# Reading the interface between a nanobody and a Panacea domain protein

The target is an antitoxin SocA-like Panacea domain-containing protein from Acetobacter.

Target sequence: MADVKEVAKWFLAAVDRQSGEAITHLKLQKLIYYAQAWYLALEKQALFPDHLEAWAHGPVCRAVYETYRDYGWDALPAPDDGIDLLQCEIDHLEMVMDAYGDMSAKKLEHLTHREEPWMEARGDLPAEARCNKKISQSTMASFYTQVYQSAQADG

The binder is a 123-residue nanobody (VHH), numbered sequentially along the chain rather than by an antibody scheme.

Starting sequence: QVQLQESGGGLVQAGGSLRLSCTTSGLSRIGSILSWFRQAPGEEREFVGAIRWLIGLTDYADSVKGRFTISRDNAKNTFYLQMNSLKTEDTAVYYCAARKRRRFSRGYEYDYWGQGTQVTVSS

Structure prediction before any mutation:
């Protein structure tokens, strides 16, 4: 399994800062969530051991939250050290970045709010309520497998 | 390396329906945004719609919203344009296109293009 902090650094390094692109903590957390979710769906195993919690603004990895909390709403800097990931992990993260990386943090938050894994963990809680319940990895695997397959109905 | 082939074009009466297919090869290595464009004689090529292959999320030009639907079949490496309530204004050569990178708008910076298929809508 990968270290989730190395996954975070990879996304921070992947931002094209010379073009003026930036990434906030909120967007980073959504990308990390989708990296785990799609690895569970496509590779049938977890990318990293850390849990995702169903916070009000979407899924959060607490270890990543603690690492970057002091930046508040500010853009996060590029990493200043090397990234220790396997090539198959990097290939997966590139796919996630290709699929989601041009979306705003608010668009990504909205997507997670309409998807079963986050909703299941929230249960009947109001959307704005605080919640730290773990998002089920089995639900993530099954839901995103179904998303991947859902256009198959025409074939 | 990436190859795109359209099919399903033809002649159809106004109000009718037609489904275009785009069969892809090599796509899973390059990226995730597939699009349909069209070009009428004497006109600039215009965006019709796009799908983000992995997640199935679609986007459409205003002129076709509610009438056209894009879908995909991962097993067949094929994506589709279902065209309903066709109008004579929809007459054009239709192209499928794929983007290697997702960082740009639907602003027509596609790396790979098919050869096109003619759609003719008669009144």
């Amino acid at each position: 399994m990968a270290d989730v902090k190395e996954v975070a650094k990879w996304f921070l390094a992947a931002v094209d800062r010379q073009s003026g692109e930036a990434i906030t903590h909120l967007k980073l957390q959504k990308l990390i969530y989708y990296a785990q979710a799609w690895y569970l769906a496509l590779e049938k195993q977890a990318l990293f051991p850390d849990h995702l919690e169903a916070w009000a603004h979407g899924p959060v990895c607490r270890a990543v939250y603690e690492t970057y909390r002091d930046y508040g709403w500010d853009a996060l800097p590029a990493p200043d050290d090397g990234i220790d990931l396997l090539q198959c992990e990097i290939d997966h993260l590139e796919m996630v970045m290709d699929a989601y990386g041009d979306m705003s943090a608010k668009k990504l938050e909205h997507l997670t709010h309409r998807e079963e894994p986050w909703m299941e963990a929230r249960g009947d809680l109001p959307a704005e309520a605080r919640c730290n319940k773990k998002i089920s990895q089995s639900t993530m695997a099954s839901f995103y497998t179904q998303v991947y397959q859902s256009a198959q109905a025409d074939g | 390396q990436v190859q795109l082939q359209e099919s399903g074009g033809g002649l159809v009466q106004a109000g009718g329906s037609l489904r275009l297919s785009c069969t892809t090869s090599g796509l899973s290595r390059i990226g995730s945004i597939l699009s349909w464009f069209r070009q009428a004689p004497g006109e600039e090529r215009e965006f019709v719609g796009a799908i983000r292959w992995l997640i199935g999320l679609t986007d459409y030009a205003d002129s076709v919203k509610g009438r056209f639907t894009i879908s995909r079949d991962n097993a067949k490496n094929t994506f589709y344009l279902q065209m309903n309530s066709l109008k004579t204004e929809d007459t054009a050569v239709y192209y499928c296109a794929a983007r290697k990178r997702r960082r740009f708008s639907r602003g027509y910076e596609y790396d790979y293009w098919g050869q096109g298929t003619q759609v003719t809508v008669s009144s």

The site is largely helical, combining the target's hydrophobic W38, M95, Y100 and Y148 with its acidic D98 and D102. At the start, the binder's CDR2 lay across the hydrophobic part, its R52 and R102 paired with the acids, and its framework reached the target's C-terminal helix.

All structures and outcomes here were computed, and none was measured. Each mutant was built on the running best and compared with it.

## 1. R52Y and R103K

When R52Y and R103K were modeled, the complex was destabilized. In CDR2, R52 had formed a salt bridge with target D102, hydrogen-bonded to the A99 backbone and rested against M103, while R103 in CDR3 had no steady partner. Tyrosine cannot supply that bridge, which makes it the likelier culprit, but the mutant could not be placed reliably.

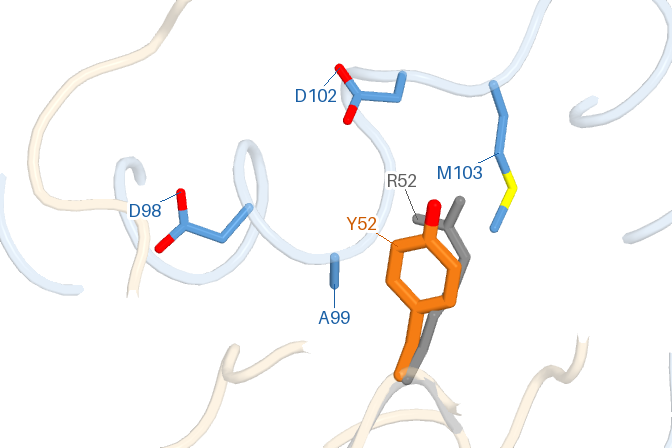
R52Y beside target D98, A99, D102 and M103, with the old side chain gray, the new one orange and target residues blue. In every panel, a dashed line is a polar contact in that particular model; the text counts only contacts that most of the models share.

## 2. L57E and R102Y

On this prediction, L57E with R102Y would make binding weaker. In CDR2, E57 turned a glancing contact into a salt bridge with target K107. In CDR3, however, Y102 gave up the arginine's bridge to target D98 and its contact with M97, and only grazed D102. The new charge pair apparently did not cover that loss.

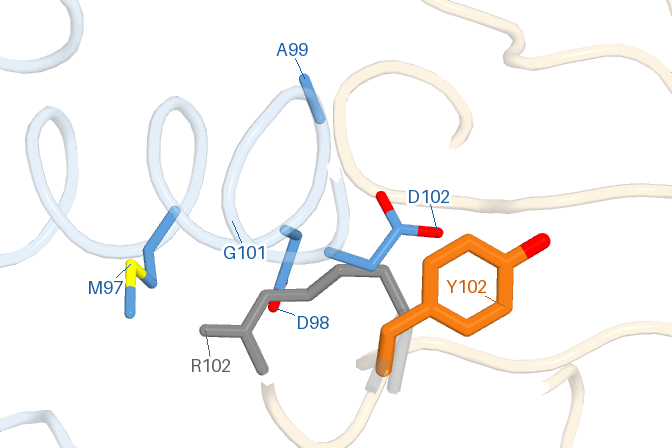
R102Y with target M97, D98 and D102.

## 3. R52V, I55L, R102W and R103N

Predicted binding with R52V, I55L, R102W and R103N worsened sharply. The set removed the arginines paired with target D98 and D102 and reshaped binder residue 55, which had sat against target W38 and Y100. Losing positive charge opposite an acidic surface is a plausible cause, though there was no trustworthy pose to inspect.

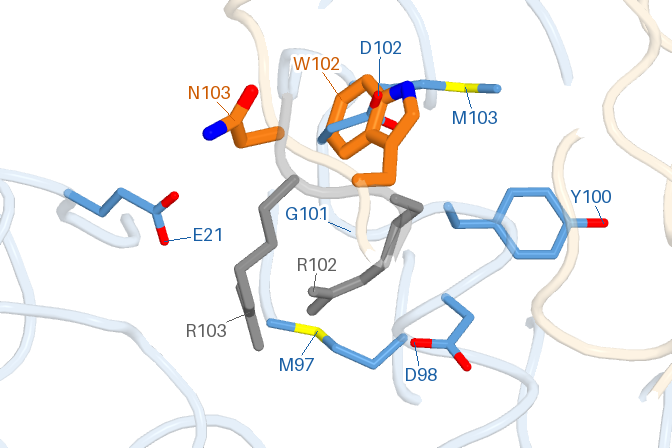
R102W and R103N, laid onto the earlier design's pose, near target M97, D98 and D102.

## 4. R103K

Introduced alone, R103K had essentially no effect on predicted binding. The arginine had no steady contact, and the lysine kept its charge while only brushing target E21 and D102. This points to R52Y as the main problem in mutant 1. The starting design remained the running best.

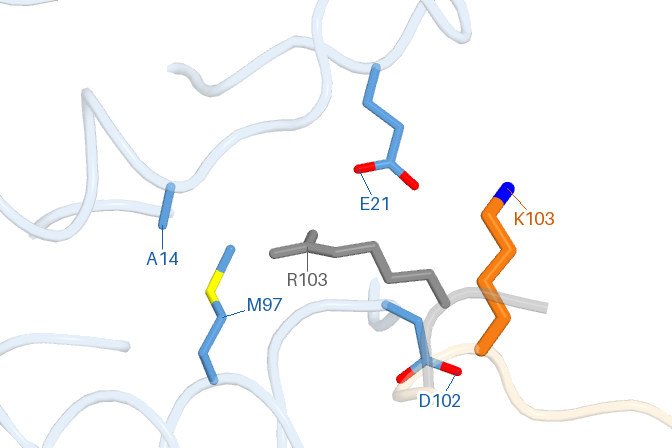
R103K near target E21 and D102.

## 5. I30K and R101Y

When I30K and R101Y were modeled, the complex was stabilized, and both were carried forward. Neither original residue had a steady contact. In CDR1, K30 now lay against target M95 and Y148, presumably using the hydrocarbon stretch of its side chain, while Y101 in CDR3 lightly touched D98. The pair shares the credit, since neither was tried alone.

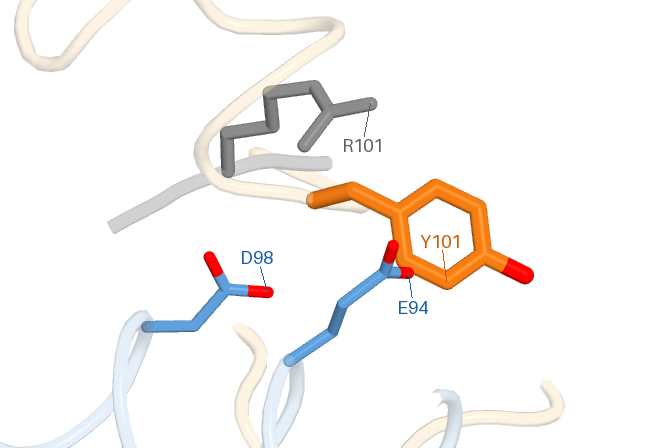
R101Y near target E94 and D98, with the old binder laid onto the new pose.

## 6. L57G

On this prediction, L57G would make binding much weaker. L57 had only skimmed target M103 and the C-terminal tail, and glycine made no steady contact. Yet the pose shifted: binder K30 left target Y148, and R52 lost its hold on the A99 backbone and M103. Glycine's flexibility may have loosened CDR2, disturbing contacts beyond its own.

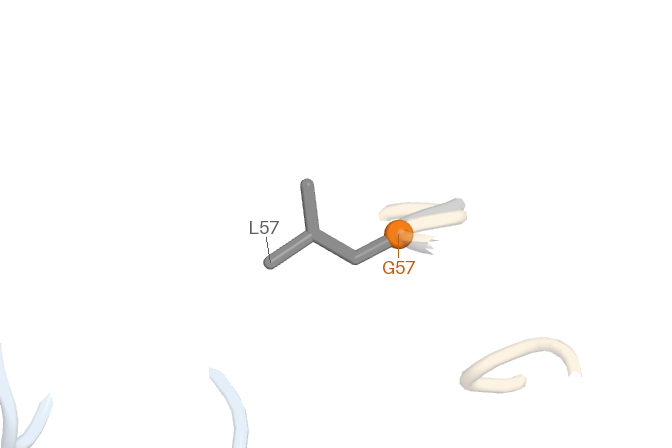
L57G, with the old binder laid onto the new pose and no target residue close enough to draw.

## 7. I33T

Predicted binding with I33T improved, and it joined the running best. This CDR1 position went from no steady contact to a light touch on target D98. The larger change was at binder Y101, which settled against target E94 and gained hydrogen bonds to D98 and the A14 backbone. A smaller, polar residue probably suited the acidic neighborhood and may have let CDR3 seat better.

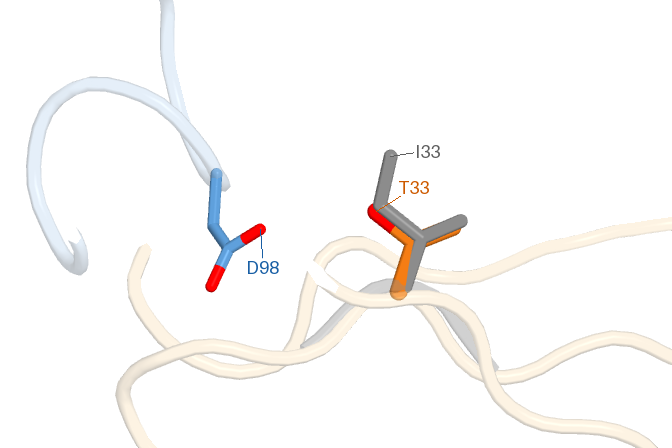
I33T beside target D98.

## 8. L54F, G56E, K100L and S105G

Together, L54F, G56E, K100L and S105G severely impaired predicted binding. L54 had nestled among target W38, M95, A99 and Y148, and binder K100 had bridged to D98, while G56 and S105 made only passing contacts. Phenylalanine may have crowded the hydrophobic patch, and leucine cannot pair with an acid. No dependable pose emerged, and the mutations cannot be separated.

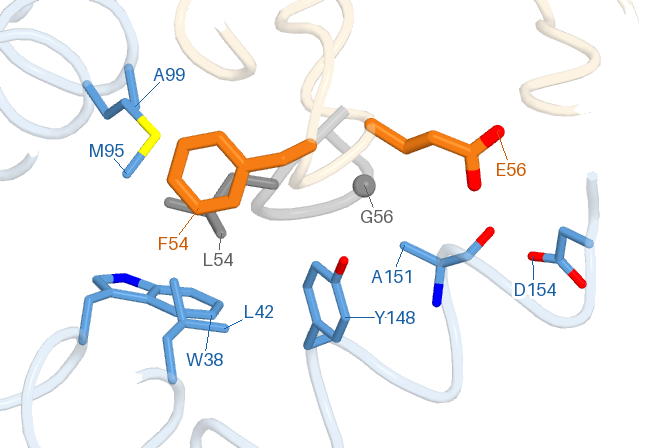
L54F and G56E with target W38, M95, A99, Y148 and D154.

## 9. R99H

When R99H was modeled, the complex was destabilized. R99 in CDR3 had formed a salt bridge with target D102, whereas histidine, shorter and mostly neutral, found no steady partner. Binder Y101 also lost the contacts it had gained in mutant 7, suggesting that the arginine helped position the loop.

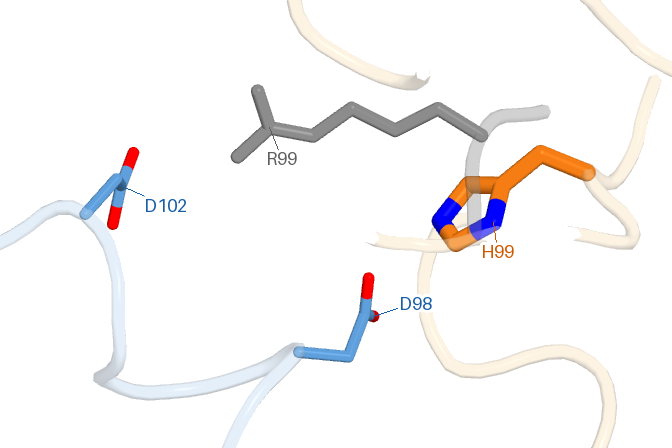
R99H near target D98 and D102.

## 10. L54T and G107L

On this prediction, L54T with G107L would make binding far weaker. Of the leucine's partners, target W38, M95, A99 and Y148, threonine kept only M95. The new L107 in CDR3 reached target D102, but the pose moved and binder K30 came off M95 and Y148. Threonine was probably too small and polar for this patch, although G107L may have contributed.

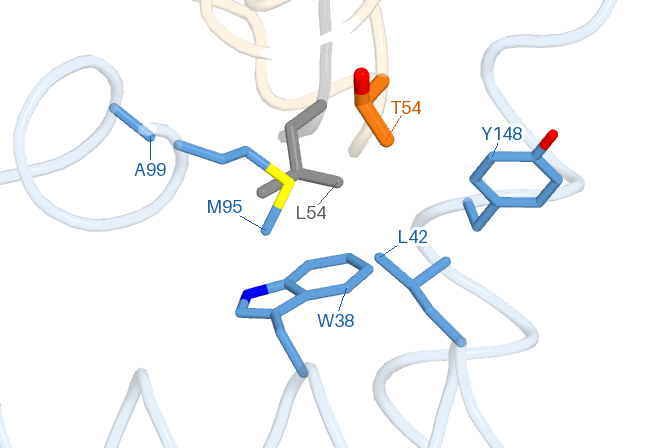
L54T among target W38, M95, A99 and Y148.

## 11. S105E and Y108W

Predicted binding with S105E and Y108W worsened. In CDR3, Y108 had been lying against target M97, G101 and D102 and hydrogen-bonding to the M97 and D102 backbone. Tryptophan kept the packing but lost those bonds, and the pose shifted. E105 made no steady contact and added negative charge near an acidic surface, so either mutation could have hurt.

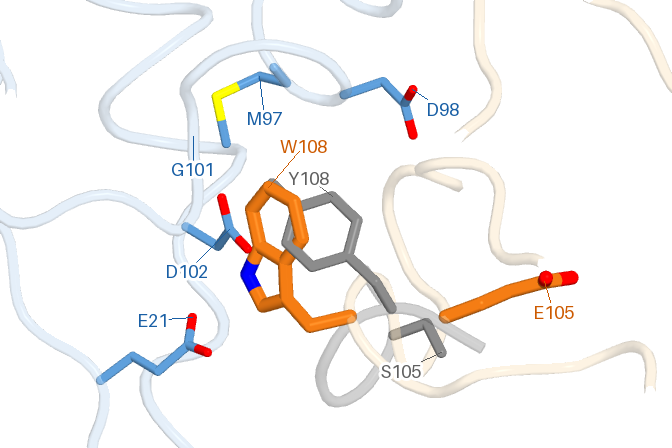
Y108W and S105E with target E21, M97, G101 and D102.

## 12. G56F and Y101N

Introduced together, G56F and Y101N greatly impaired predicted binding. Binder Y101 had spread across target W10, E94, M97 and D98, a surface that asparagine is probably too small to cover. Phenylalanine also added bulk to CDR2 where glycine had skimmed target Q152 and A153. The mutant's placement was too uncertain to confirm either explanation.

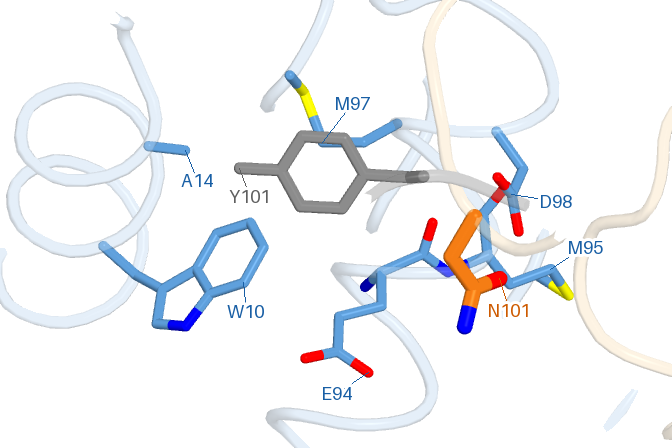
Y101N, laid onto the earlier design's pose, near target W10, E94, M97 and D98.

## 13. R29Y, S32N, W53V and D111E

When R29Y, S32N, W53V and D111E were modeled, the complex was stabilized, and this became the running best. In CDR1, Y29 lay against target Y148 and Q152, where arginine had made no steady contact. In CDR2, W53 had only grazed Y148, while V53 hydrogen-bonded to Q152 through its backbone. N32 still just brushed target D98, and E111 stayed clear of the interface.

The pose shifted, adding hydrogen bonds from binder N74 and R99 to the target backbone, though binder D73 ended up near the like-charged D154. A better fit to the C-terminal helix is a reasonable inference, but no single mutation can be credited.

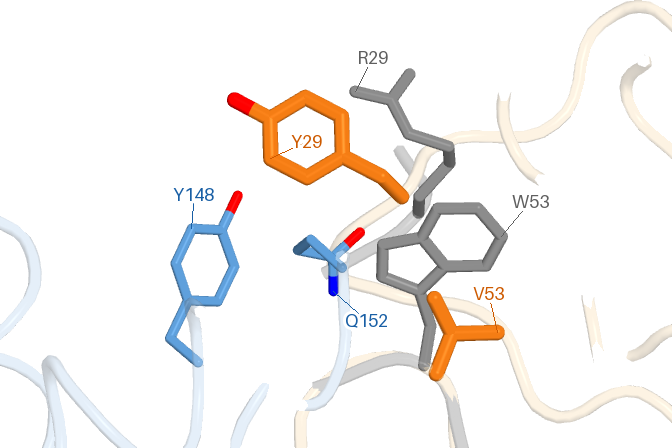
W53V and R29Y beside target Y148 and Q152.

## 14. I55Y

On this prediction, I55Y would make binding weaker. Tyrosine kept the isoleucine's contacts with target W38 and Y100 and even added packing and a hydrogen bond at A99. Elsewhere, binder T33 lost a hydrogen bond to target D98, and R103 lost one to E94. The larger ring may have nudged the binder at the expense of those polar contacts.

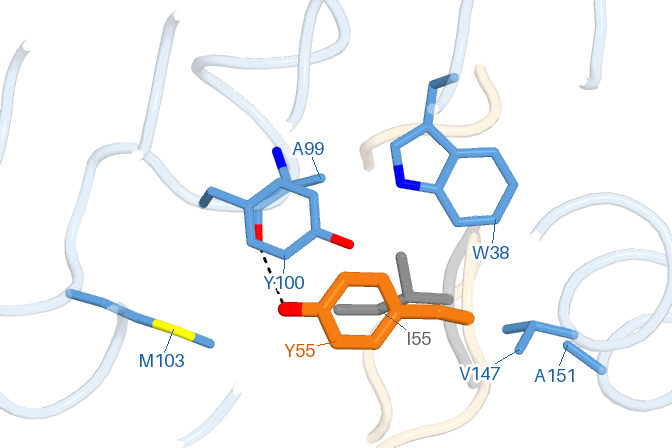
I55Y with target W38, A99 and Y100.

## 15. Y29V, N32K, L57E and Y108H

Predicted binding with Y29V, N32K, L57E and Y108H worsened considerably. Neither V29 nor H108 held a steady contact, so the tyrosines' footholds around target Y148 and M97 were gone, and the pose moved. K32 only brushed target D98. E57 again bridged to target K107, evidently without making up for the losses.

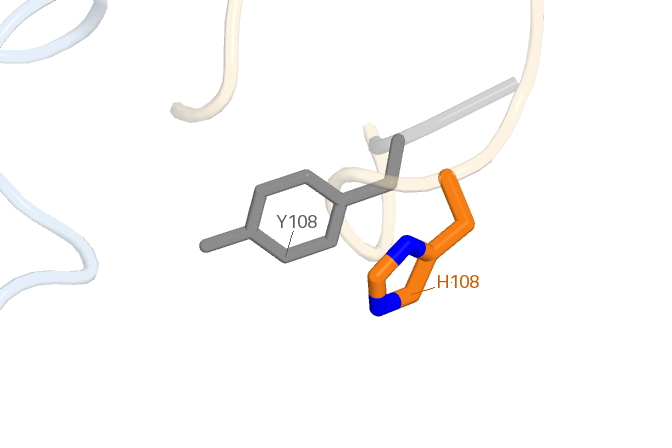
Y108H, with the old binder laid onto the new pose and no target residue within drawing range.

## 16. Y108R

Introduced alone, Y108R strongly impaired predicted binding. Arginine still rested on target G101 and D102, but lost the M97 contact and the tyrosine's hydrogen bonds to the backbone. Positive charge was not enough here, despite the acidic surroundings. Every replacement so far had lost those bonds, suggesting that this spot needs a ring presenting a hydroxyl.

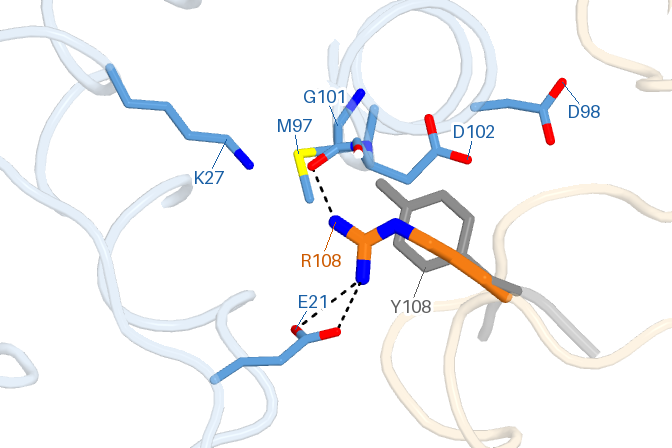
Y108R with target M97, G101 and D102.

## 17. Y101K, R102Y, Y108E and E111D

When Y101K, R102Y, Y108E and E111D were modeled, the complex was destabilized. Binder K101 retained only its packing against target D98, Y102 lost the arginine's salt bridge, by now with E94, and E108 made no steady contact. Position 111 remained uninvolved. The pose shifted and framework R72 gained hydrogen bonds to the target's C-terminal helix, but the contacts do not clearly explain why this set cost less than Y108R alone.

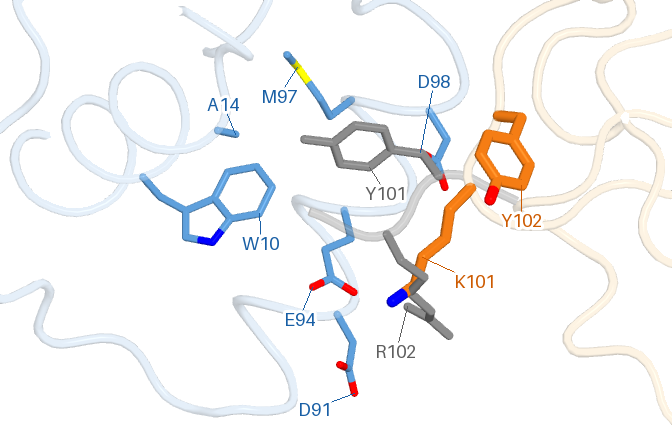
Y101K and R102Y near target E94, M97 and D98.

## The resulting design and what the target wants

The overall best was mutant 13, carrying R29Y, I30K, S32N, I33T, W53V, R101Y and D111E. Its predicted binding was far better than the starting design's, and its interface was modeled with confidence.

Final sequence: QVQLQESGGGLVQAGGSLRLSCTTSGLSYKGNTLSWFRQAPGEEREFVGAIRVLIGLTDYADSVKGRFTISRDNAKNTFYLQMNSLKTEDTAVYYCAARKYRRFSRGYEYEYWGQGTQVTVSS

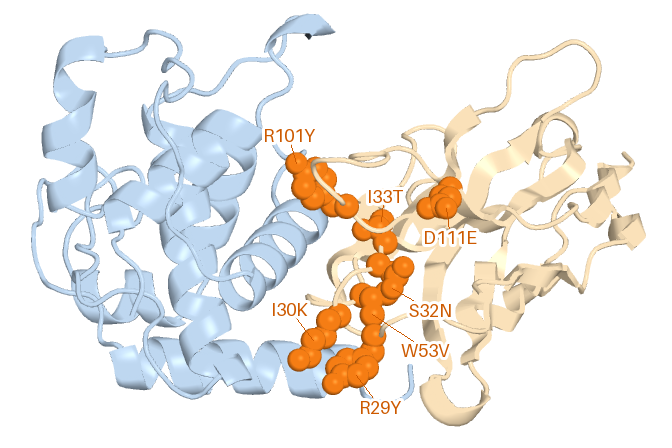
The whole final complex, with the target pale blue, the binder pale orange and side chains that differ from the start as orange spheres.

The predictions favor medium-sized aliphatic side chains, binder L54 and I55, on the hydrophobic patch around target W38, M95 and Y100. Binder Y29 and K30 extend that coverage over target Y148, Q152 and M95, though both arrived alongside other mutations.

On the acidic stretch, they favor arginines: binder R52 and R99 for target D102, R99 also for D98, and R102 for E94. A small hydroxyl-bearing residue at binder position 33 suits target D98. Tyrosines at binder positions 101 and 108 cover the surface around target M97, with Y108 also hydrogen-bonding to the backbone.

The modeled results argue against removing those arginines, replacing Y108, putting glycine at binder position 57 or enlarging residue 55 to tyrosine, and, less directly, against resizing L54. Above all, a new contact was no guarantee of better predicted binding when established ones were lost along the way.